# Side-chain substitutions in a nanobody against a ParE-like toxin

The target is the ParE-like toxin of a type II ParDE toxin-antitoxin system from Sphingobacterium.

Target sequence: MAYTLKLLKRAEDELHHSCEWYDSQKRGLARQFLKELDLQFKFIVKNPELYQIQGQGNLRFSPLKKFPFVVIYWFDEGMKIIYVVSIFHTSREPII

Starting nanobody, numbered sequentially along the chain: EVQLVESGGGLVQAGGSLRLSCVASGIDIKDDPLAWYRQPPGNERDWVATIYEDRTKEADSVKGRFTVSRDNAKNTLYLQMNSLEPEDTATYYCWDPHNIIWGQGTLVTVSS

All structures and binding effects described here are computed predictions, not measurements.

1. With P33W/Y52F/R55I/P97Y, the nanobody's predicted hold on the target loosens greatly. In the starting design, which is the template until a mutant betters it, Pro33 rests against target Leu8 and Tyr83, Tyr52 against Ile81 and Tyr83, Arg55 against Met79, and Pro97 against Trp74. The mutant cannot be placed reliably. Large rings may not fit where the prolines sit, but no single substitution can be blamed.

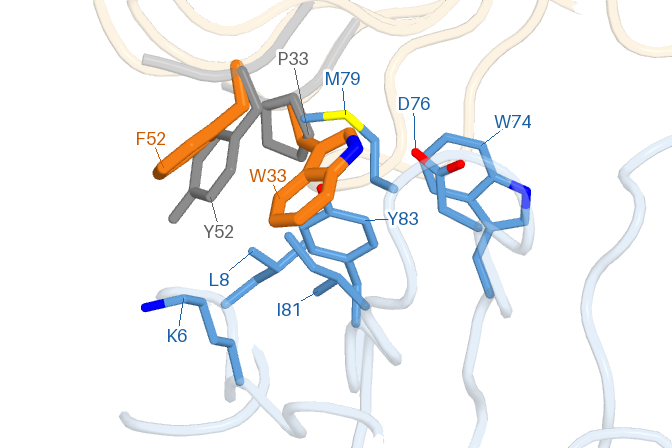
P33W and Y52F overlaid on the template's pose, with old side chains gray, new ones orange, and target residues, including Leu8, Ile81 and Tyr83, blue. Dashes in these pictures mark polar contacts in a single prediction; the text follows the consensus of the predictions, so the two can differ.

2. Predicted binding with A35Y/H98Q worsens sharply. The template's Ala35, in CDR1, lies against target Trp74, while His98, in CDR3, touches target Leu8 and Lys9. No dependable complex emerges, possibly because tyrosine needs far more room beside Trp74 than a methyl group does.

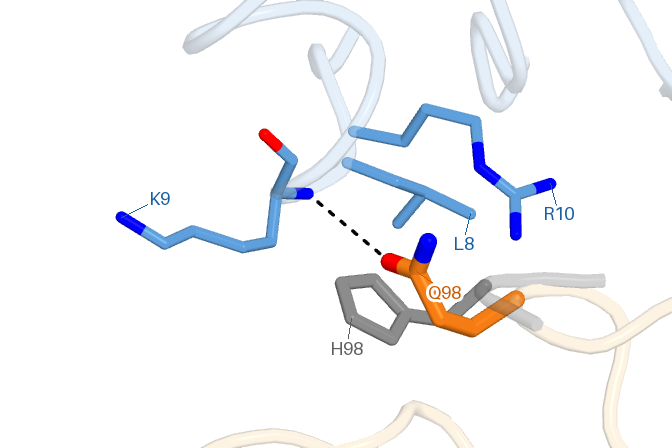
H98Q beside target Leu8, Lys9 and Arg10.

3. Set against the template, K57L/W95I is predicted to bind much more weakly. Binder Lys57 ordinarily meets target Gly78 and Met79, and binder Trp95 covers target Leu59 and Trp74. The mutant's position is uncertain, but isoleucine is unlikely to replace the broad face of an indole ring.

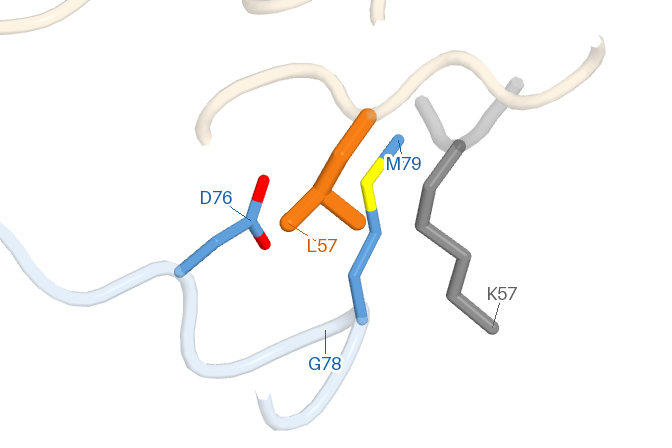
K57L near target Asp76, Gly78 and Met79.

4. By the model's reckoning, I100Y is a stronger binder than the template. Ile100 in CDR3 touches target Arg10 and Val85; tyrosine keeps Val85 and trades Arg10 for Leu59, Ile95 and Ile96. Binder His98 also gains a backbone hydrogen bond to target Arg10. Wider hydrophobic coverage and this bond seem to outweigh the loss of packing by His98 on target Lys9 and by Tyr52 on target Ile81. This mutant becomes the template.

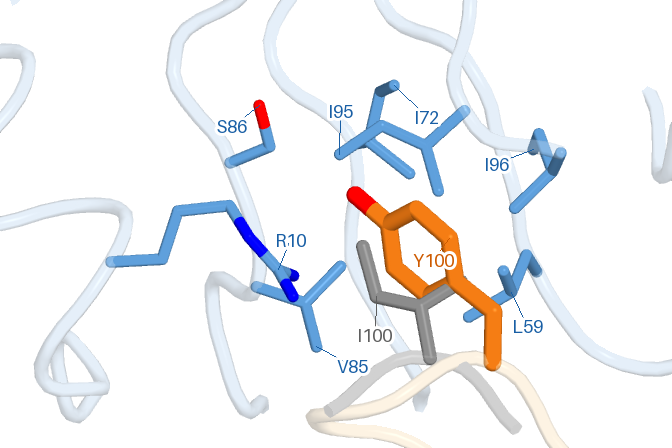
I100Y among target Arg10, Leu59, Val85, Ile95 and Ile96.

5. For the binder carrying A35D/T50S/Y52A/Y100S, modelled association is strongly disfavored relative to the template. Binder Thr50 hydrogen-bonds to target Asp76 and touches Trp74 and Met79, while binder Tyr52 and Tyr100 cover hydrophobic surface. Shrinking all three probably sacrifices packing, and Asp35 would put a charge against target Trp74, although there is no reliable pose to confirm either idea.

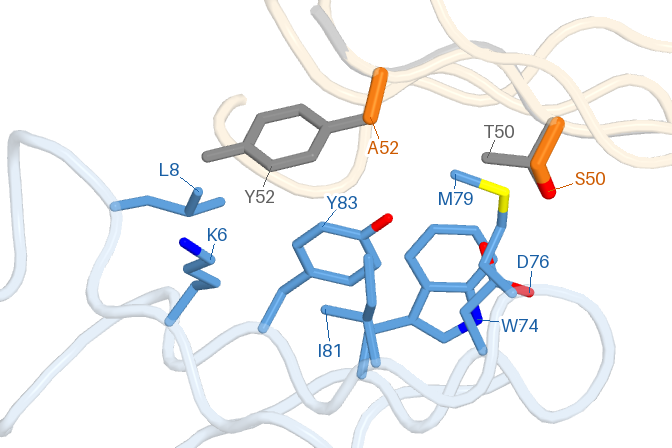
T50S and Y52A overlaid on the template's pose, near target Trp74, Asp76, Met79 and Tyr83.

6. H98E seems, in the prediction, to hurt binding badly. Binder His98 lies on target Leu8 and makes backbone-mediated hydrogen bonds with Arg10, whereas the mutant finds no settled placement. An acid might be expected to suit target Lys9 and Arg10, so the contacts do not explain its failure in this template.

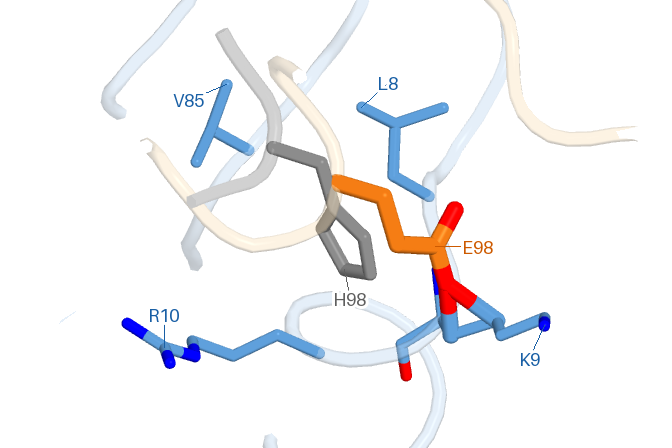
H98E near target Leu8, Lys9, Arg10 and Val85.

7. With N99Y, the computed hold on the target slackens markedly. Asparagine and tyrosine at this CDR3 position both merely graze target Arg10, leaving the loss unexplained. A position with little contact is not necessarily free to vary.

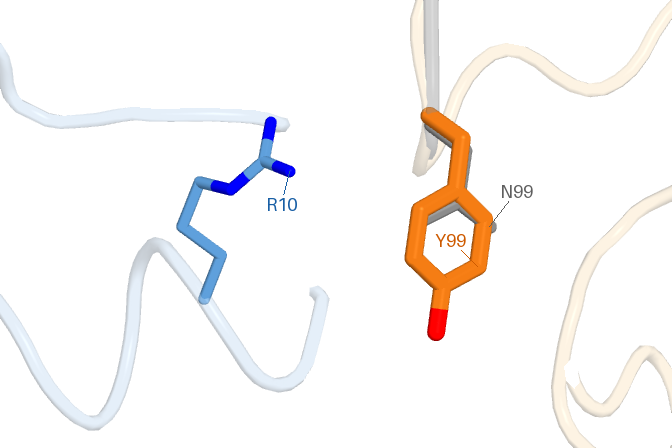
N99Y beside target Arg10.

8. Binding with P33L/T50R/Y52I/Y100F is expected to worsen severely, and no trustworthy pose results. Arginine could in principle pair with target Asp76, but may be too long for the space binder Thr50 fills. The mutant also alters both binder residues that meet target Tyr83 and removes the hydroxyl of Tyr100, so the causes cannot be separated.

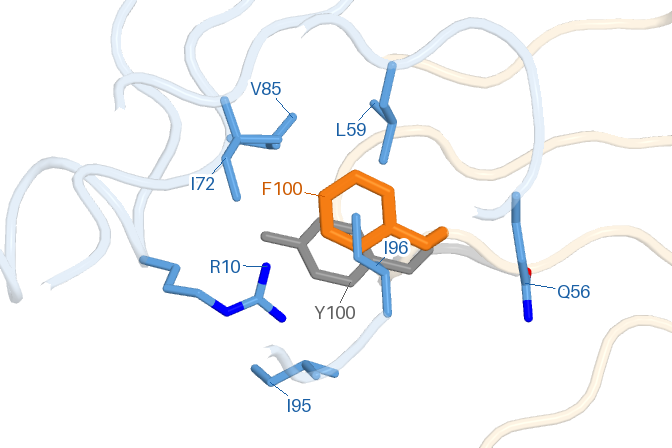
Y100F overlaid on the template's pose, among target Leu59, Val85, Ile95 and Ile96.

9. Compared with the template, Y52F/H98Q/N99H/Y100I is predicted to bind more tightly. Phe52, lacking the hydroxyl, keeps target Tyr83 and adds Lys6 and Ile81. Gln98 exchanges histidine's contacts for packing on target Lys9 and a hydrogen bond to its backbone. His99 makes no lasting contact, and the restored Ile100 returns to target Arg10 and Val85. Elsewhere, binder Trp95 and Trp102 reach target Asn58, and Pro97 reaches target Leu8. The credit belongs to the whole set, which is carried forward as the template.

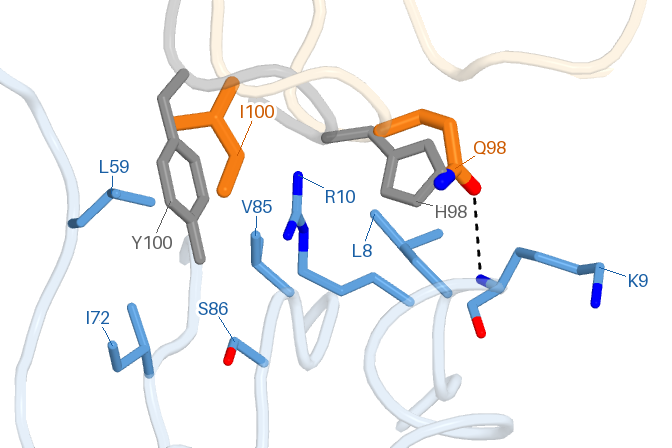
Y100I and H98Q near target Leu8, Lys9, Arg10 and Val85.

10. The model rates P97I a far weaker binder than the template. Pro97 in CDR3 nestles against target Leu8 and Trp74, and its replacement leaves no convincing complex. Since isoleucine is also hydrophobic, proline's compact shape or its restraint of the loop is probably what matters.

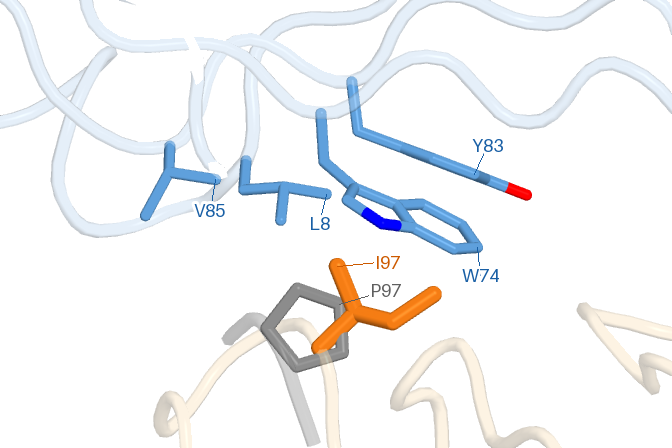
P97I among target Leu8, Trp74, Tyr83 and Val85.

11. For F52Y/R55K/E58Y/P97V, predicted association is heavily disfavored relative to the template. Binder Phe52 meets target Lys6, Ile81 and Tyr83, Arg55 meets target Met79, and Glu58 has no regular partner. The new contacts cannot be assigned. Losing Pro97 is a plausible cause, given the previous mutant, though it is not isolated here.

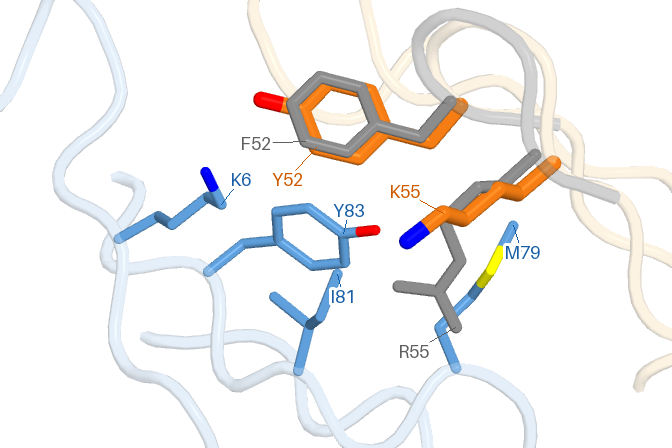
F52Y and R55K near target Lys6, Met79, Ile81 and Tyr83.

12. A35V/Q98D appears to do great harm to computed binding, leaving the pose unresolved. Branched valine may crowd target Trp74 where alanine fits. Aspartate, being shorter than glutamine, may also fall short of the backbone of target Lys9.

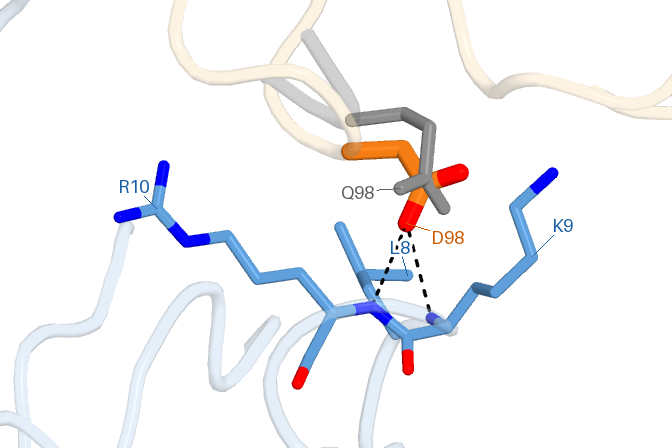
Q98D beside target Leu8, Lys9 and Arg10.

13. With W95I/Q98W, the modelled grip loosens greatly. The template's Trp95 spans target Asn58, Leu59 and Trp74, and its Gln98 bonds to the backbone of target Lys9. No credible arrangement is found, perhaps because bulk is removed from a packing site and added at a polar one.

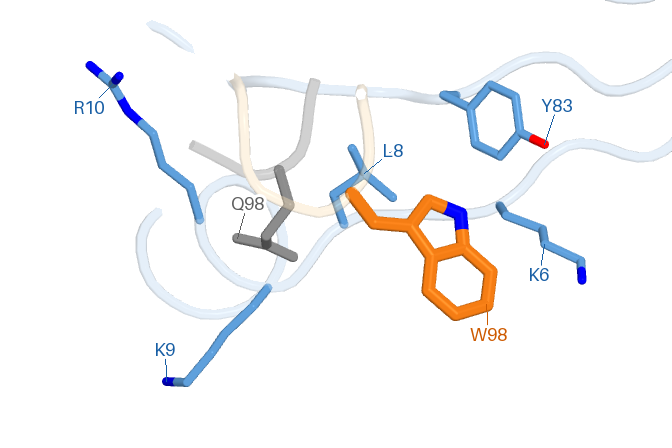
Q98W near target Leu8, Lys9, Arg10 and Tyr83.

14. Predicted binding with P33A/F52L/R55E/Q98E deteriorates steeply. Ala33 loses target Tyr83, Leu52 trades target Ile81 for Leu8, and Glu98 touches target Leu8 without bonding to Lys9. Glu55 leaves target Met79 for a salt bridge with Lys6. Binder Trp47 and Ile100 gain contacts, but Tyr37 loses its packing on target Asn58 and Trp74, and Thr50 its hydrogen bond to target Asp76. The new salt bridge apparently cannot repay a disturbed center.

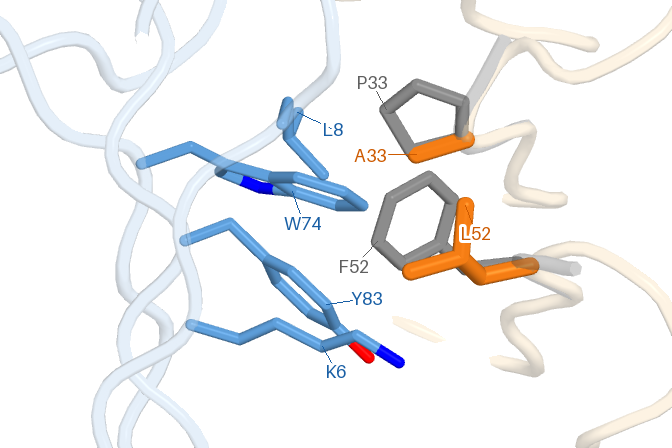
F52L and P33A near target Lys6, Leu8, Trp74 and Tyr83, with the template overlaid on the mutant's pose.

15. Next to the template, D28T/R55H/Q98E/I100M is computed to bind far more weakly. Position 28 makes no steady contact either way. Glu98 bonds to the backbone of target Lys9 and Arg10, and Met100 leaves Arg10 to cover target Leu59, Val85, Ile95 and Ile96. However, His55 only brushes target Met79, and binder Phe52 loses target Ile81. These CDR2 losses may outweigh the CDR3 gains.

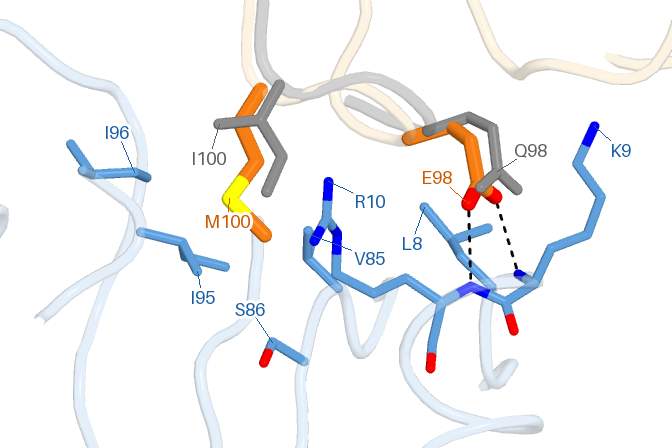
I100M and Q98E near target Lys9, Arg10, Val85, Ile95 and Ile96.

16. As modelled, F52Y/D54G/R55H/K57R is a much poorer binder than the template. Gly54, like the aspartate it replaces, has no stable contact. Arg57 adds a hydrogen bond to the backbone of target Gly78, and binder Glu53 gains a salt bridge with target Lys6. Yet Tyr52 lacks target Ile81 and His55 scarcely reaches target Met79, again suggesting that added polar contacts do not replace this packing.

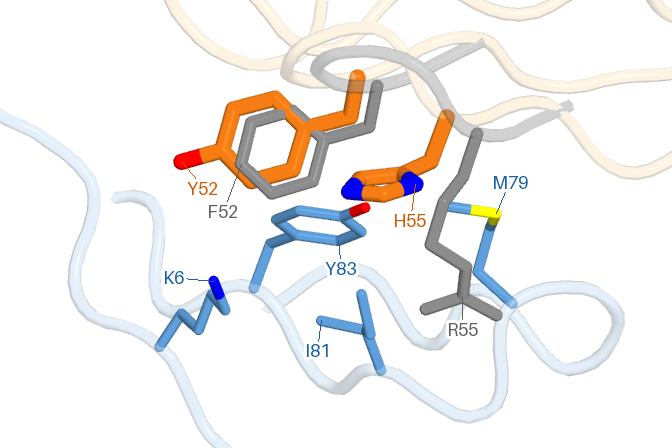
F52Y and R55H near target Lys6, Met79, Ile81 and Tyr83.

17. For the binder carrying T50F/R55L/T56I/Q98D, computed association is far less favorable than for the template, and its placement is doubtful. Phenylalanine cannot reproduce the side-chain hydrogen bond of binder Thr50 to target Asp76. The changes at 55 and 56, beside target Met79, and the shorter side chain at 98 may also contribute.

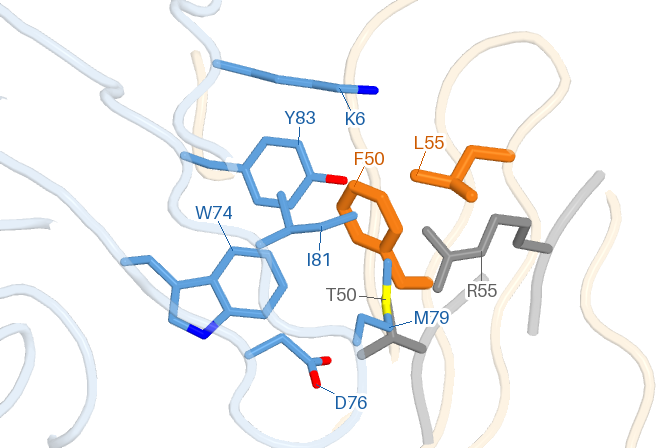
T50F and R55L near target Trp74, Asp76, Met79 and Ile81.

18. F52W/T56W looks very damaging to predicted binding. Trp52 keeps phenylalanine's target partners, Lys6, Ile81 and Tyr83, while Trp56, like threonine, only skims target Met79. The extra bulk thus finds no new partners, and binder Ile100 loses target Arg10, but these changes hardly account for so large an effect.

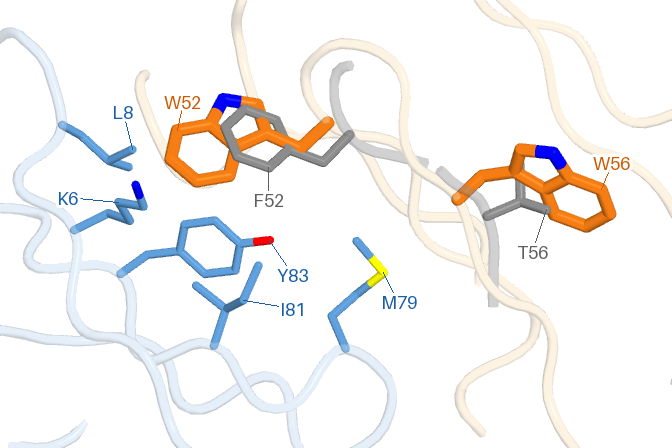
F52W and T56W near target Lys6, Met79, Ile81 and Tyr83.

19. With D54G/Q98E, the predicted hold on the target tightens. Glu98 keeps glutamine's contacts with target Lys9 and adds packing on Leu8 and a hydrogen bond to the backbone of Arg10. Position 54 still has no steady contact, though glycine may let CDR2 relax. Glu98 also occurs in mutants 6, 14 and 15, so any benefit seems to depend on the surrounding sequence, and neither substitution earns sole credit. Both are kept.

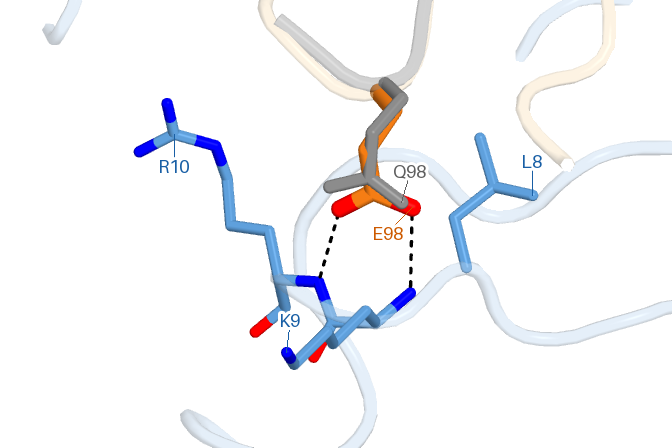
Q98E beside target Leu8, Lys9 and Arg10.

Mutant 19 is the best design overall. It differs from the start by Y52F/D54G/H98E/N99H and is predicted to bind far more strongly, with a confidently modelled interface.

Final sequence: EVQLVESGGGLVQAGGSLRLSCVASGIDIKDDPLAWYRQPPGNERDWVATIFEGRTKEADSVKGRFTVSRDNAKNTLYLQMNSLEPEDTATYYCWDPEHIIWGQGTLVTVSS

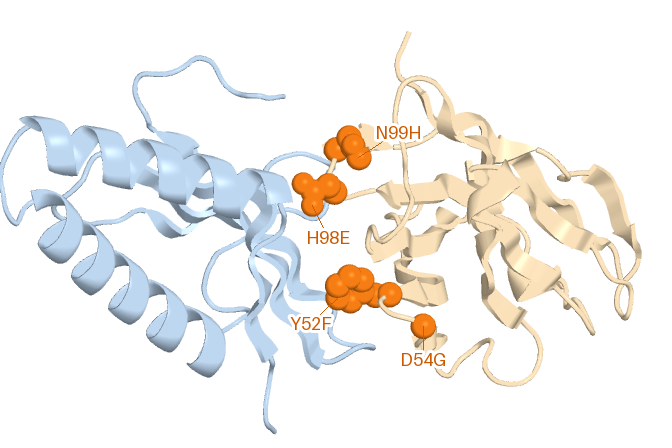
The final complex, with the target pale blue, the binder pale orange, and side chains that differ from the start as orange spheres.

The predictions favor a closely fitted center around target Trp74, made by the binder's small Ala35, compact Pro97, and aromatic Tyr37 and Trp95. Beside them, binder Pro33 covers target Leu8 and Tyr83, and Thr50 offers a short hydrogen-bonding side chain to target Asp76. Of these, only Pro97 is tested alone, and Tyr37 is never varied.

In CDR2, the favored design has phenylalanine at 52 against target Lys6, Ile81 and Tyr83, glutamate at 53 paired with Lys6, and the long chains of Arg55 and Lys57 along target Met79. In CDR3, position 98 suits a polar side chain able to reach the backbone of target Lys9 or Arg10: glutamine or, in the final background, glutamate. Position 100 suits a hydrophobic group over target Val85, with isoleucine and tyrosine each serving in an improved design.

The predictions argue against replacing the prolines, enlarging Ala35 or Thr50, shrinking Trp95 or Arg55, and placing aspartate at 98 or tyrosine at 99, though most of this evidence comes from combined substitutions. They give little reward for new peripheral contacts when packing on target Trp74, Met79 or Ile81 is broadly eroded.